An aspartate on a loop, held by the antibody's light chain, is the most distinctive residue of this site on the target, a DUF937 domain-containing protein from Deinococcus. All structures and outcomes here come from a predictive model, and real binding may differ.

The target sequence, possibly a single domain, is: MGLLDSLGQLLGNNSNILRILFMLLQQSGGLENLLSKLQRGNESTRHAVGSWVNTGPNAQISVPELESALGPETIDKVSGQTGMDRNELLTLVAQNLPQFIDQLTPDGSVNHNTHALVTQAQEKLDVPRL

The starting antibody Fv is: VH: QVQLVQSGAEVKKPGSSVKVSCKASGGTFSRYALSWVRQAPGQGLEWMGGISLILGRTNYAQKFQGRVTITADESTSTAYMELSSLRSEDTAVYYCARPSEPYYSRGFIWGQGTMVTVSS VL: DIQMTQSPSTLSASVGDRVTITCRASRDISSYLAWYQQKPGKAPKLLIYLASRLQSGVPSRFSGSGSGTEFTLTISSLQPDDFATYYCQQTYSPSLITFGGGTKVEIK

Computed backbone of the complex, before any changes:
């Protein structure tokens, strides 16, 4: 089962949610950079990120924690591309980011296979480039 | 450079509809949110609604809800705004506009405007 | 809704004058505000974004300031090309875009 199919099943086969998540990944400079931004957040945020990458239950992230970790420029870019209000965008991302990261790190790590799969998924979803 | 080129001026009777087009020229169609804004003679700017091409969703200002329909055709790089049940108060210049960059906070670039005159 | 109130509605000034235009938001919009210049028969032209950042190609006599609910556009020394109408726009909420009512700057 391919990465896009697995994510589709987990996110209710909503391609717009997937487009938004991959756009966020792209605007953050890739998965490793996104995780690094989140890891510089508060203790609760770092715990949540650890739970997404490691096996086991995923902890949630709050909208304020997510906003603080991502920063205003990343959020503004995706808001401008989608036409979504900042809070609507952050709410959707907070709800879906744990499962998204979990699926991208199935063995608890980021590796070159992860990068190849992400590139393929972004192409199939026709994620805008910047 | 992306330019937004709109259809020509129109004269319409009350009760009819108008459909204004906005084509991205210069080689690329914006894949980002696009808005329609109107300006009655001597009046200010009034946002009517917008479309997210990536999400395929529309938002409309409450004043125009039920009368305005915004659509887009990616194959021709063209967006459309249709306003129905026209009244004389709908006489205005209609602009399309989109973010100058993918950042909403960076403001808009604008089409040249389309004059729509509603008179008996 | 974020209502934008712009003042004055009309302003008479001479070349060389310092001109100040005020925009008030009905709620805190941080620095998410843009300023436009519009001349008769033409589309609006972006001058300033994020309250204080000058758009490329705009003369340095234009400046913006403010945050939260109070914002100003200043033209330090009015030039003949600056007689126009000016609009503010909140860039906080893309789902409900609102503009100020405009300020017409006329020759005295």
């Amino acid at each position: 089962m391919g990465l896009l199919d697995s994510l589709g099943q987990l996110l209710g086969n909503n391609s717009n949610i997937l487009r938004i998540l991959f756009m966020l990944l792209q605007q953050s400079g890739g998965l490793e950079n996104l995780l690094s931004k989140l890891q510089r957040g508060n203790e609760s945020t770092r715990h949540a990120v650890g739970s997404w990458v490691n096996t086991g239950p995923n902890a949630q992230i709050s909208v304020p924690e997510l906003e603080s970790a991502l920063g205003p420029e990343t959020i503004d870019k995706v808001s401008g591309q989608t036409g979504m209000d900042r809070n609507e965008l952050l709410t959707l991302v907070a709800q879906n980011l744990p499962q998204f990261i979990d699926q991208l790190t199935p063995d608890g790590s980021v590796n070159h296979n992860t990068h190849a799969l992400v590139t393929q998924a972004q192409e199939k979803l026709d994620v805008p480039r910047l | 450079q992306v330019q937004l080129v709109q259809s020509g001026a129109e004269v319409k009777k009350p009760g009819s509809s108008v459909k204004v087009s906005c084509k991205a020229s210069g080689g690329t169609f914006s894949r980002y949110a696009l808005s329609w804004v109107r300006q009655a003679p001597g009046q200010g700017l009034e946002w009517m609604g917008g479309i997210s091409l990536i999400l395929g969703r529309t938002n409309y200002a409450q004043k125009f809800q039920g009368r305005v329909t915004i659509t887009a055709d990616e194959s021709t790089s063209t967006a459309y705004m249709e306003l129905s049940s026209l009244r004389s108060e709908d006489t205005a210049v209609y602009y399309c506009a989109r973010p100058s960059e993918p950042y909403y906070s960076r403001g808009f670039i604008w089409g040249q405007g389309t004059m729509v005159t509603v008179s008996s | 809704d974020i209502q934008m109130t712009q003042s004055p509605s009309t302003l008479s000034a001479s070349v060389g004058d310092r001109v100040t235009i005020t925009c008030r938001a009905s709620r805190d919009i941080s620095s998410y505000l843009a300023w436009y210049q519009q001349k008769p028969g033409k589309a609006p032209k972006l001058l300033i974004y994020l309250a204080s950042r000058l758009q490329s190609g705009v003369p340095s006599r234009f400046s913006g300031s403010g945050s939260g609910t109070e914002f100003t556009l200043t033209i330090s020394s009015l030039q003949p090309d600056d007689f126009a109408t000016y609009y503010c726009q909140q860039t906080y909420s893309p789902s409900l875009i609102t503009f100020g009512g405009g300020t017409k700057v006329e020759i005295k």

Numbering is sequential along each chain. Antibody residues are marked heavy or light, and all others belong to the target.

Round 1 tests heavy p.Leu55Arg, and predicted affinity decreases sharply. In CDR-H2, the leucine rests against Asn16, Ile20, Thr82 and Met84, and its backbone hydrogen-bonds to Asn16. The variant has no reliable pose, but a charged side chain probably suits this largely nonpolar patch poorly.

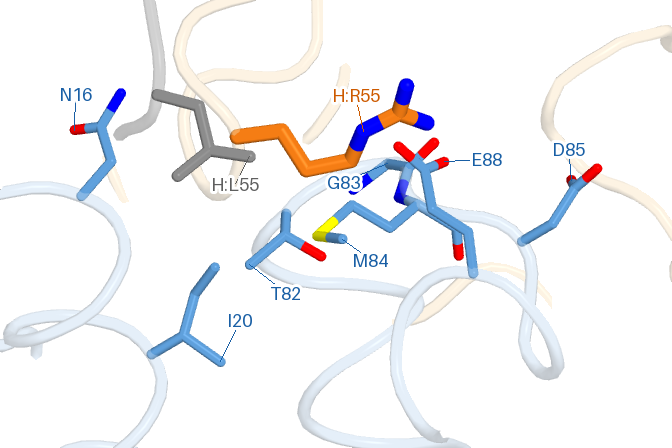
Heavy p.Leu55Arg is overlaid on the earlier pose near Asn16, Ile20 and Met84, with the old side chain gray, the new one orange and target residues blue. These views use one predicted model apiece and draw its polar contacts as dashes; the text follows the consensus of the predictions, so the two can differ.

Round 2 combines heavy p.Asn59Leu and heavy p.Tyr103Phe, and the variant is less likely to bind, by the model. The asparagine only grazes Gly83, whereas the tyrosine lies against Glu73, Asp76 and Lys77 and hydrogen-bonds to Glu73 and Lys77. Losing its hydroxyl may matter on this charged helix, but the new pose is uncertain and neither substitution is isolated.

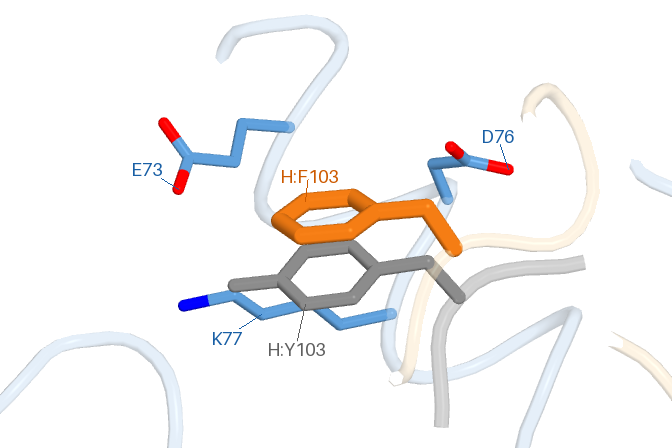
Heavy p.Tyr103Phe is shown with Glu73, Asp76 and Lys77.

In round 3, light p.Tyr32Gln with light p.Pro94Tyr greatly decreases predicted affinity. The original tyrosine leans on Arg86, and the proline fits against Gly83, Met84 and Asp85. Removing an aromatic face or replacing a compact, rigid ring could each be costly, though the model cannot place the variant reliably.

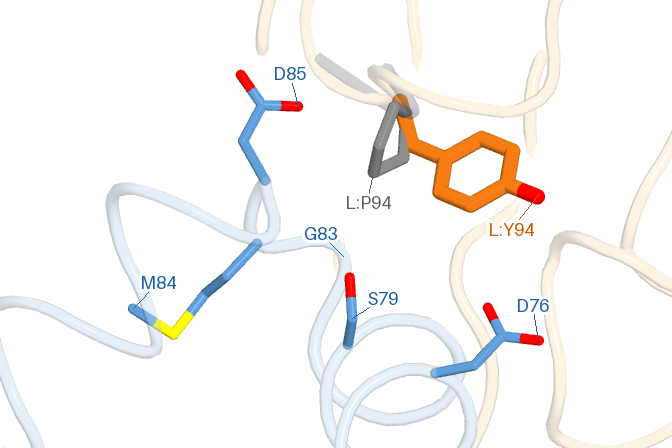
Light p.Pro94Tyr is shown with Gly83, Met84 and Asp85.

Round 4 pairs heavy p.Ser105Arg with light p.Tyr32Leu, and the model finds binding far less likely. The substitutions replace a serine that hydrogen-bonds to Asp76 and, again, the ring beside Arg86. No dependable pose emerges, but the overlap with round 3 suggests that light Tyr32 matters.

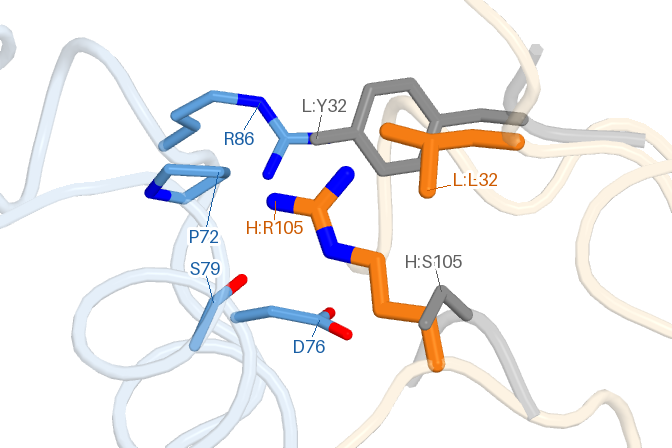
Heavy p.Ser105Arg and light p.Tyr32Leu are overlaid on the earlier pose near Asp76 and Arg86.

Heavy p.Ser52Asp, in round 5, brings a large decrease in predicted affinity. The serine sits against Thr82 and hydrogen-bonds to its backbone. The new contacts are uncertain, but aspartate is larger, charged and unable to donate a side-chain hydrogen bond, so it plausibly fits badly here.

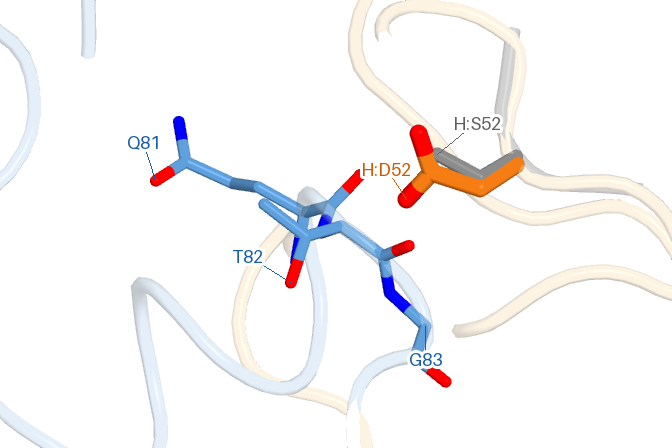
Heavy p.Ser52Asp is overlaid on the earlier pose near Gln81, Thr82 and Gly83.

Round 6 tries heavy p.Ser52Asp alongside light p.Tyr92Trp, and predicted affinity decreases steeply. The tyrosine bonds to Arg86 through its own backbone, which tryptophan could also do, although the variant has no trustworthy pose. The aspartate alone can account for the loss, so the tryptophan's effect is unresolved.

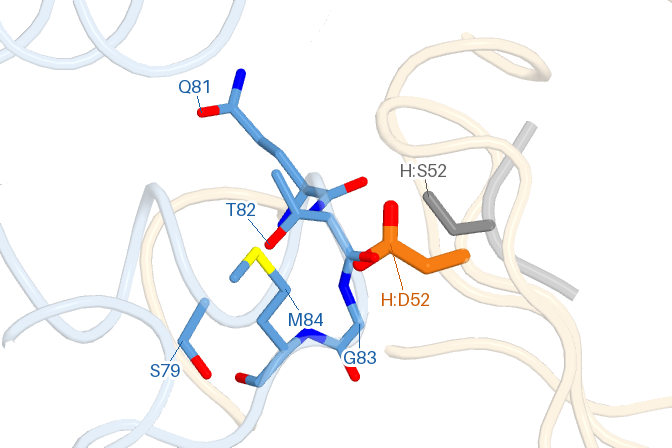
Heavy p.Ser52Asp is overlaid on the earlier pose near Ser79, Thr82 and Met84.

With heavy p.Pro99Asn in round 7, predicted affinity is essentially unchanged. Both residues merely brush Gly80. Heavy Ser52 and heavy Asn59 gain hydrogen bonds to the backbones of Gln81 and Gly83, respectively, while heavy Tyr32 loses contact with Gln81, and these changes may cancel.

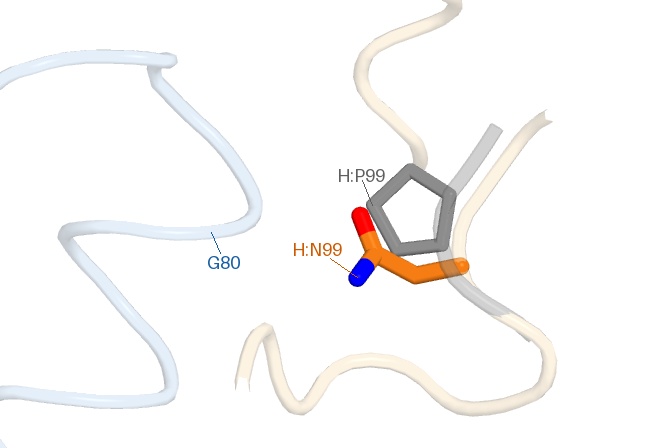
Heavy p.Pro99Asn is shown with Gly80.

Round 8 introduces heavy p.Ser105Lys, which is about as likely to bind, by the model. The serine's hydrogen bonds to Asp76 disappear, lysine finds no stable partner, and light Tyr92 loses its bond to Arg86. Light Tyr32 may compensate by touching and hydrogen-bonding to Asp76. The starting design remains the current lead.

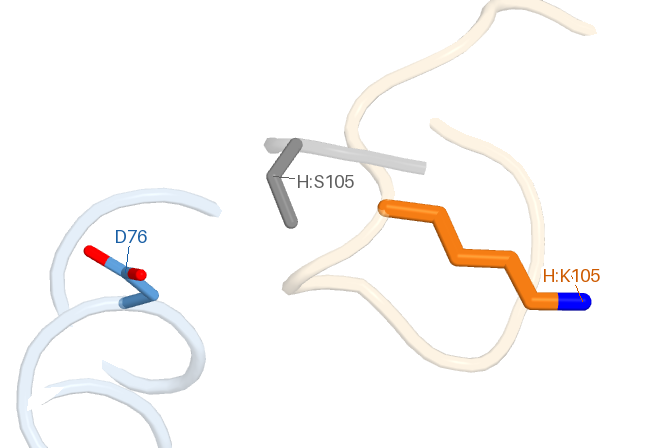
Heavy p.Ser105Lys is shown with Asp76.

Round 9 combines heavy p.Arg31Leu and heavy p.Arg106Pro, and predicted affinity increases sharply. In CDR-H1, leucine trades the arginine's salt bridge with Asp126 for packing against Arg19, Met23, Val127 and Pro128. In CDR-H3, proline meets Asp76 and Lys77, where arginine had no lasting contact.

The pose also shifts. Heavy Ser30 hydrogen-bonds to Arg19, and heavy Ile54 leaves Met23 and Gln81 and takes over the backbone bond to Asn16 from heavy Leu55. Better nonpolar packing and a stiffer loop may both contribute, but their effects cannot be separated. Both substitutions enter the current lead.

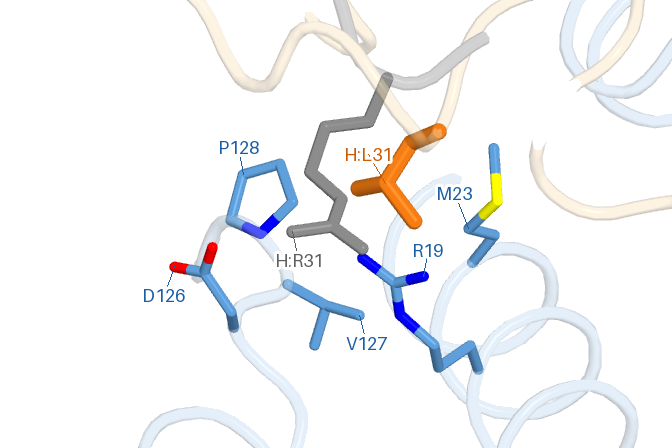
Heavy p.Arg31Leu is shown near Arg19, Met23, Asp126, Val127 and Pro128, with the old binder overlaid on the new pose.

In round 10, heavy p.Thr28Phe with light p.Tyr92Trp makes binding more likely, by the model. Threonine scarcely reaches the target, whereas phenylalanine lies against Asp126, Val127 and Pro128, plausibly extending the nonpolar contact beside heavy Leu31. Tryptophan touches and hydrogen-bonds to Arg86, much as the tyrosine does in the shifted pose. Both are carried forward.

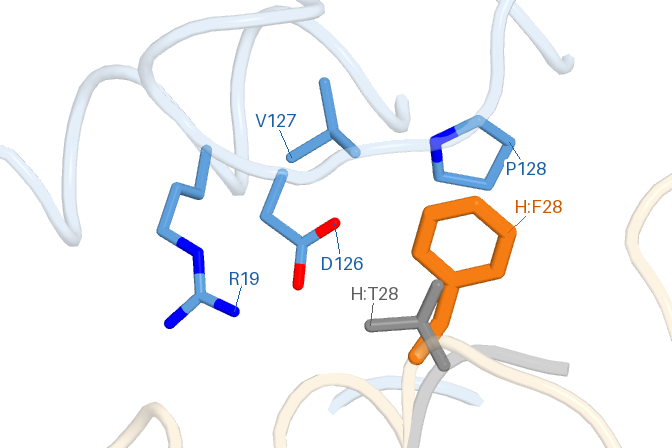
Heavy p.Thr28Phe is shown with Asp126, Val127 and Pro128.

Round 11 tests light p.Pro94Phe, and predicted affinity decreases. Proline's contacts with Gly83, Met84 and Asp85 give way to packing against Ser79, Gly80 and Gly83 and a backbone bond to Asp85. Meanwhile, light Thr91 loses its hydrogen bond to Asp76, and heavy Ile54 parts from Arg19. The bulkier ring may unsettle the wider interface, consistent with round 3.

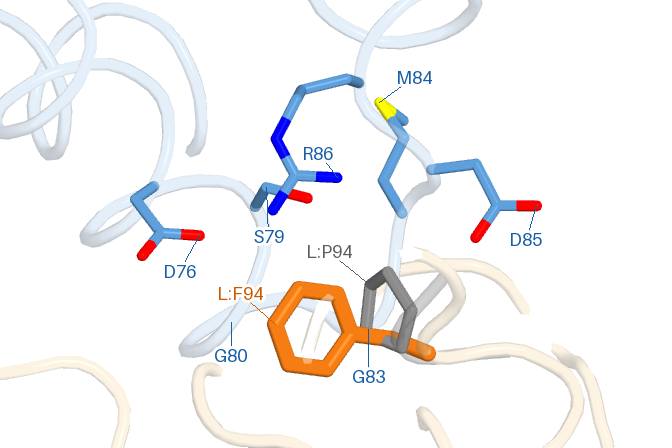
Light p.Pro94Phe is shown with Ser79, Gly80, Gly83, Met84 and Asp85.

The reversion light p.Trp92Tyr, in round 12, leaves predicted affinity about level. Packing against Arg86 is lost but the backbone bond persists, and heavy Tyr103 gains contacts with Arg129 and Leu130. Either ring appears to serve, which points to heavy Phe28 as the main source of the gain in round 10. The current lead keeps tryptophan.

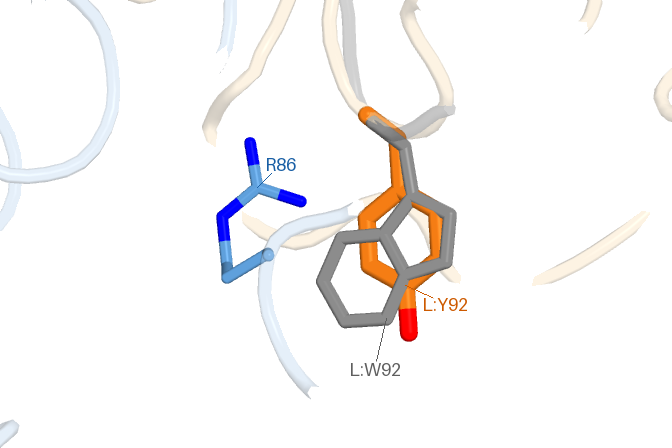
Light p.Trp92Tyr is shown with Arg86.

Round 13 makes heavy p.Ser105Gly, with no appreciable change in predicted affinity. The serine now only skims Lys77, so there is probably little to lose. Glycine makes no consistent contact, light Pro94 slips off Met84, and the substitution is not retained.

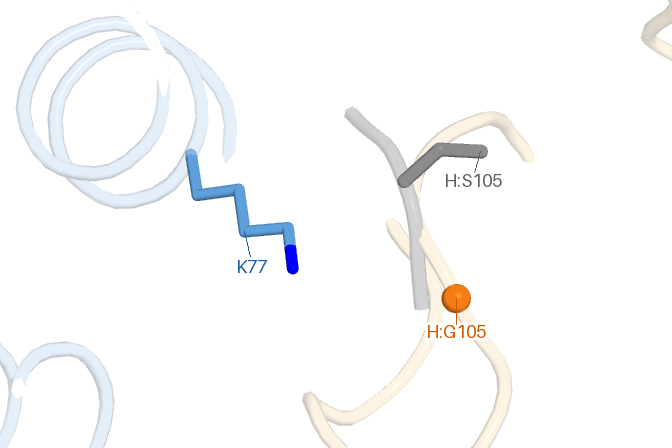
Heavy p.Ser105Gly is shown with Lys77.

Round 14 joins heavy p.Leu31Arg to heavy p.Arg57Asn, and the variant is much less likely to bind, by the model. The first returns a charge to the patch around Met23 and Val127, and the second removes the salt-bridge partner of Glu88. Either could be responsible, and the pose is too uncertain to tell.

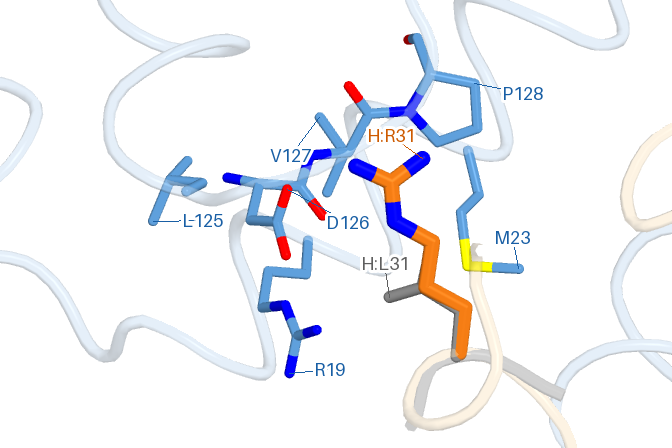
Heavy p.Leu31Arg is overlaid on the earlier pose near Arg19, Met23, Val127 and Pro128.

In round 15, heavy p.Pro102Ser increases predicted affinity. Proline rests on Gln26, whereas serine makes only glancing contact with Gln26, Gln27 and Lys77, so its own contacts do not explain the gain. Next door, the backbone of heavy Glu101 gains hydrogen bonds to Gln26 and Gln27, and heavy Tyr103 meets Gln27, although light Pro94 loses Met84. Removing the proline's constraint may let CDR-H3 settle against this helix. The variant becomes the current lead.

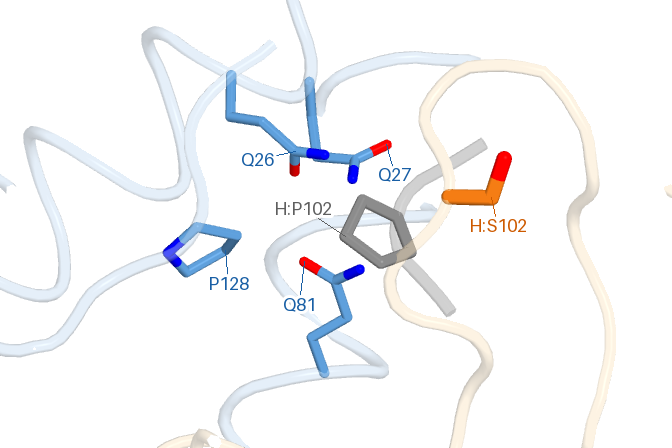
Heavy p.Pro102Ser is shown with Gln26, Gln27, Gln81 and Pro128.

The best design overall carries heavy p.Thr28Phe, p.Arg31Leu, p.Pro102Ser and p.Arg106Pro, together with light p.Tyr92Trp. Its predicted affinity is far above that of the start, and its interface is modelled with confidence.

Its sequence is: VH: QVQLVQSGAEVKKPGSSVKVSCKASGGFFSLYALSWVRQAPGQGLEWMGGISLILGRTNYAQKFQGRVTITADESTSTAYMELSSLRSEDTAVYYCARPSESYYSPGFIWGQGTMVTVSS VL: DIQMTQSPSTLSASVGDRVTITCRASRDISSYLAWYQQKPGKAPKLLIYLASRLQSGVPSRFSGSGSGTEFTLTISSLQPDDFATYYCQQTWSPSLITFGGGTKVEIK

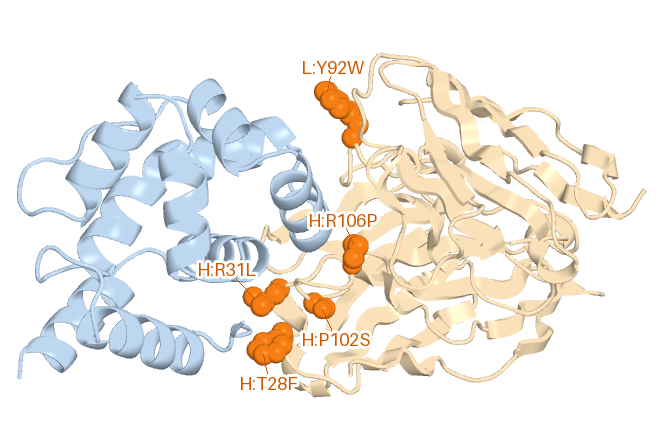
The final complex is shown with the target pale blue, the binder pale orange and side chains that differ from the start as orange spheres.

Against this target, the predictions favor nonpolar side chains on the heavy chain's first two loops. Heavy Phe28 and heavy Leu31 together cover Met23, Val127 and Pro128, while heavy Ile54 and heavy Leu55 cover Ile20, Thr82 and Met84. In heavy CDR-H3, they favor serine at 102, with Glu101 bonding through its backbone to Gln26 and Gln27, and Tyr103 and Pro106 meeting Lys77.

Along the target's Gly83 loop, small residues are preferred: heavy Ser52 at Thr82, and light Pro94 beside light Ser95 at Asp85. The modelled interface also places aromatic rings at light 32 and 92 against Arg86, and pairs heavy Arg57 with Glu88 and light Arg53 with Glu73, though neither salt bridge is tested alone. Heavy 99 and 105 tolerate the single substitutions tried. The predictions disfavor arginine at heavy 55, aspartate at heavy 52, a bulky aromatic at light 94 and, less certainly, arginine at heavy 31 or loss of the ring at light 32.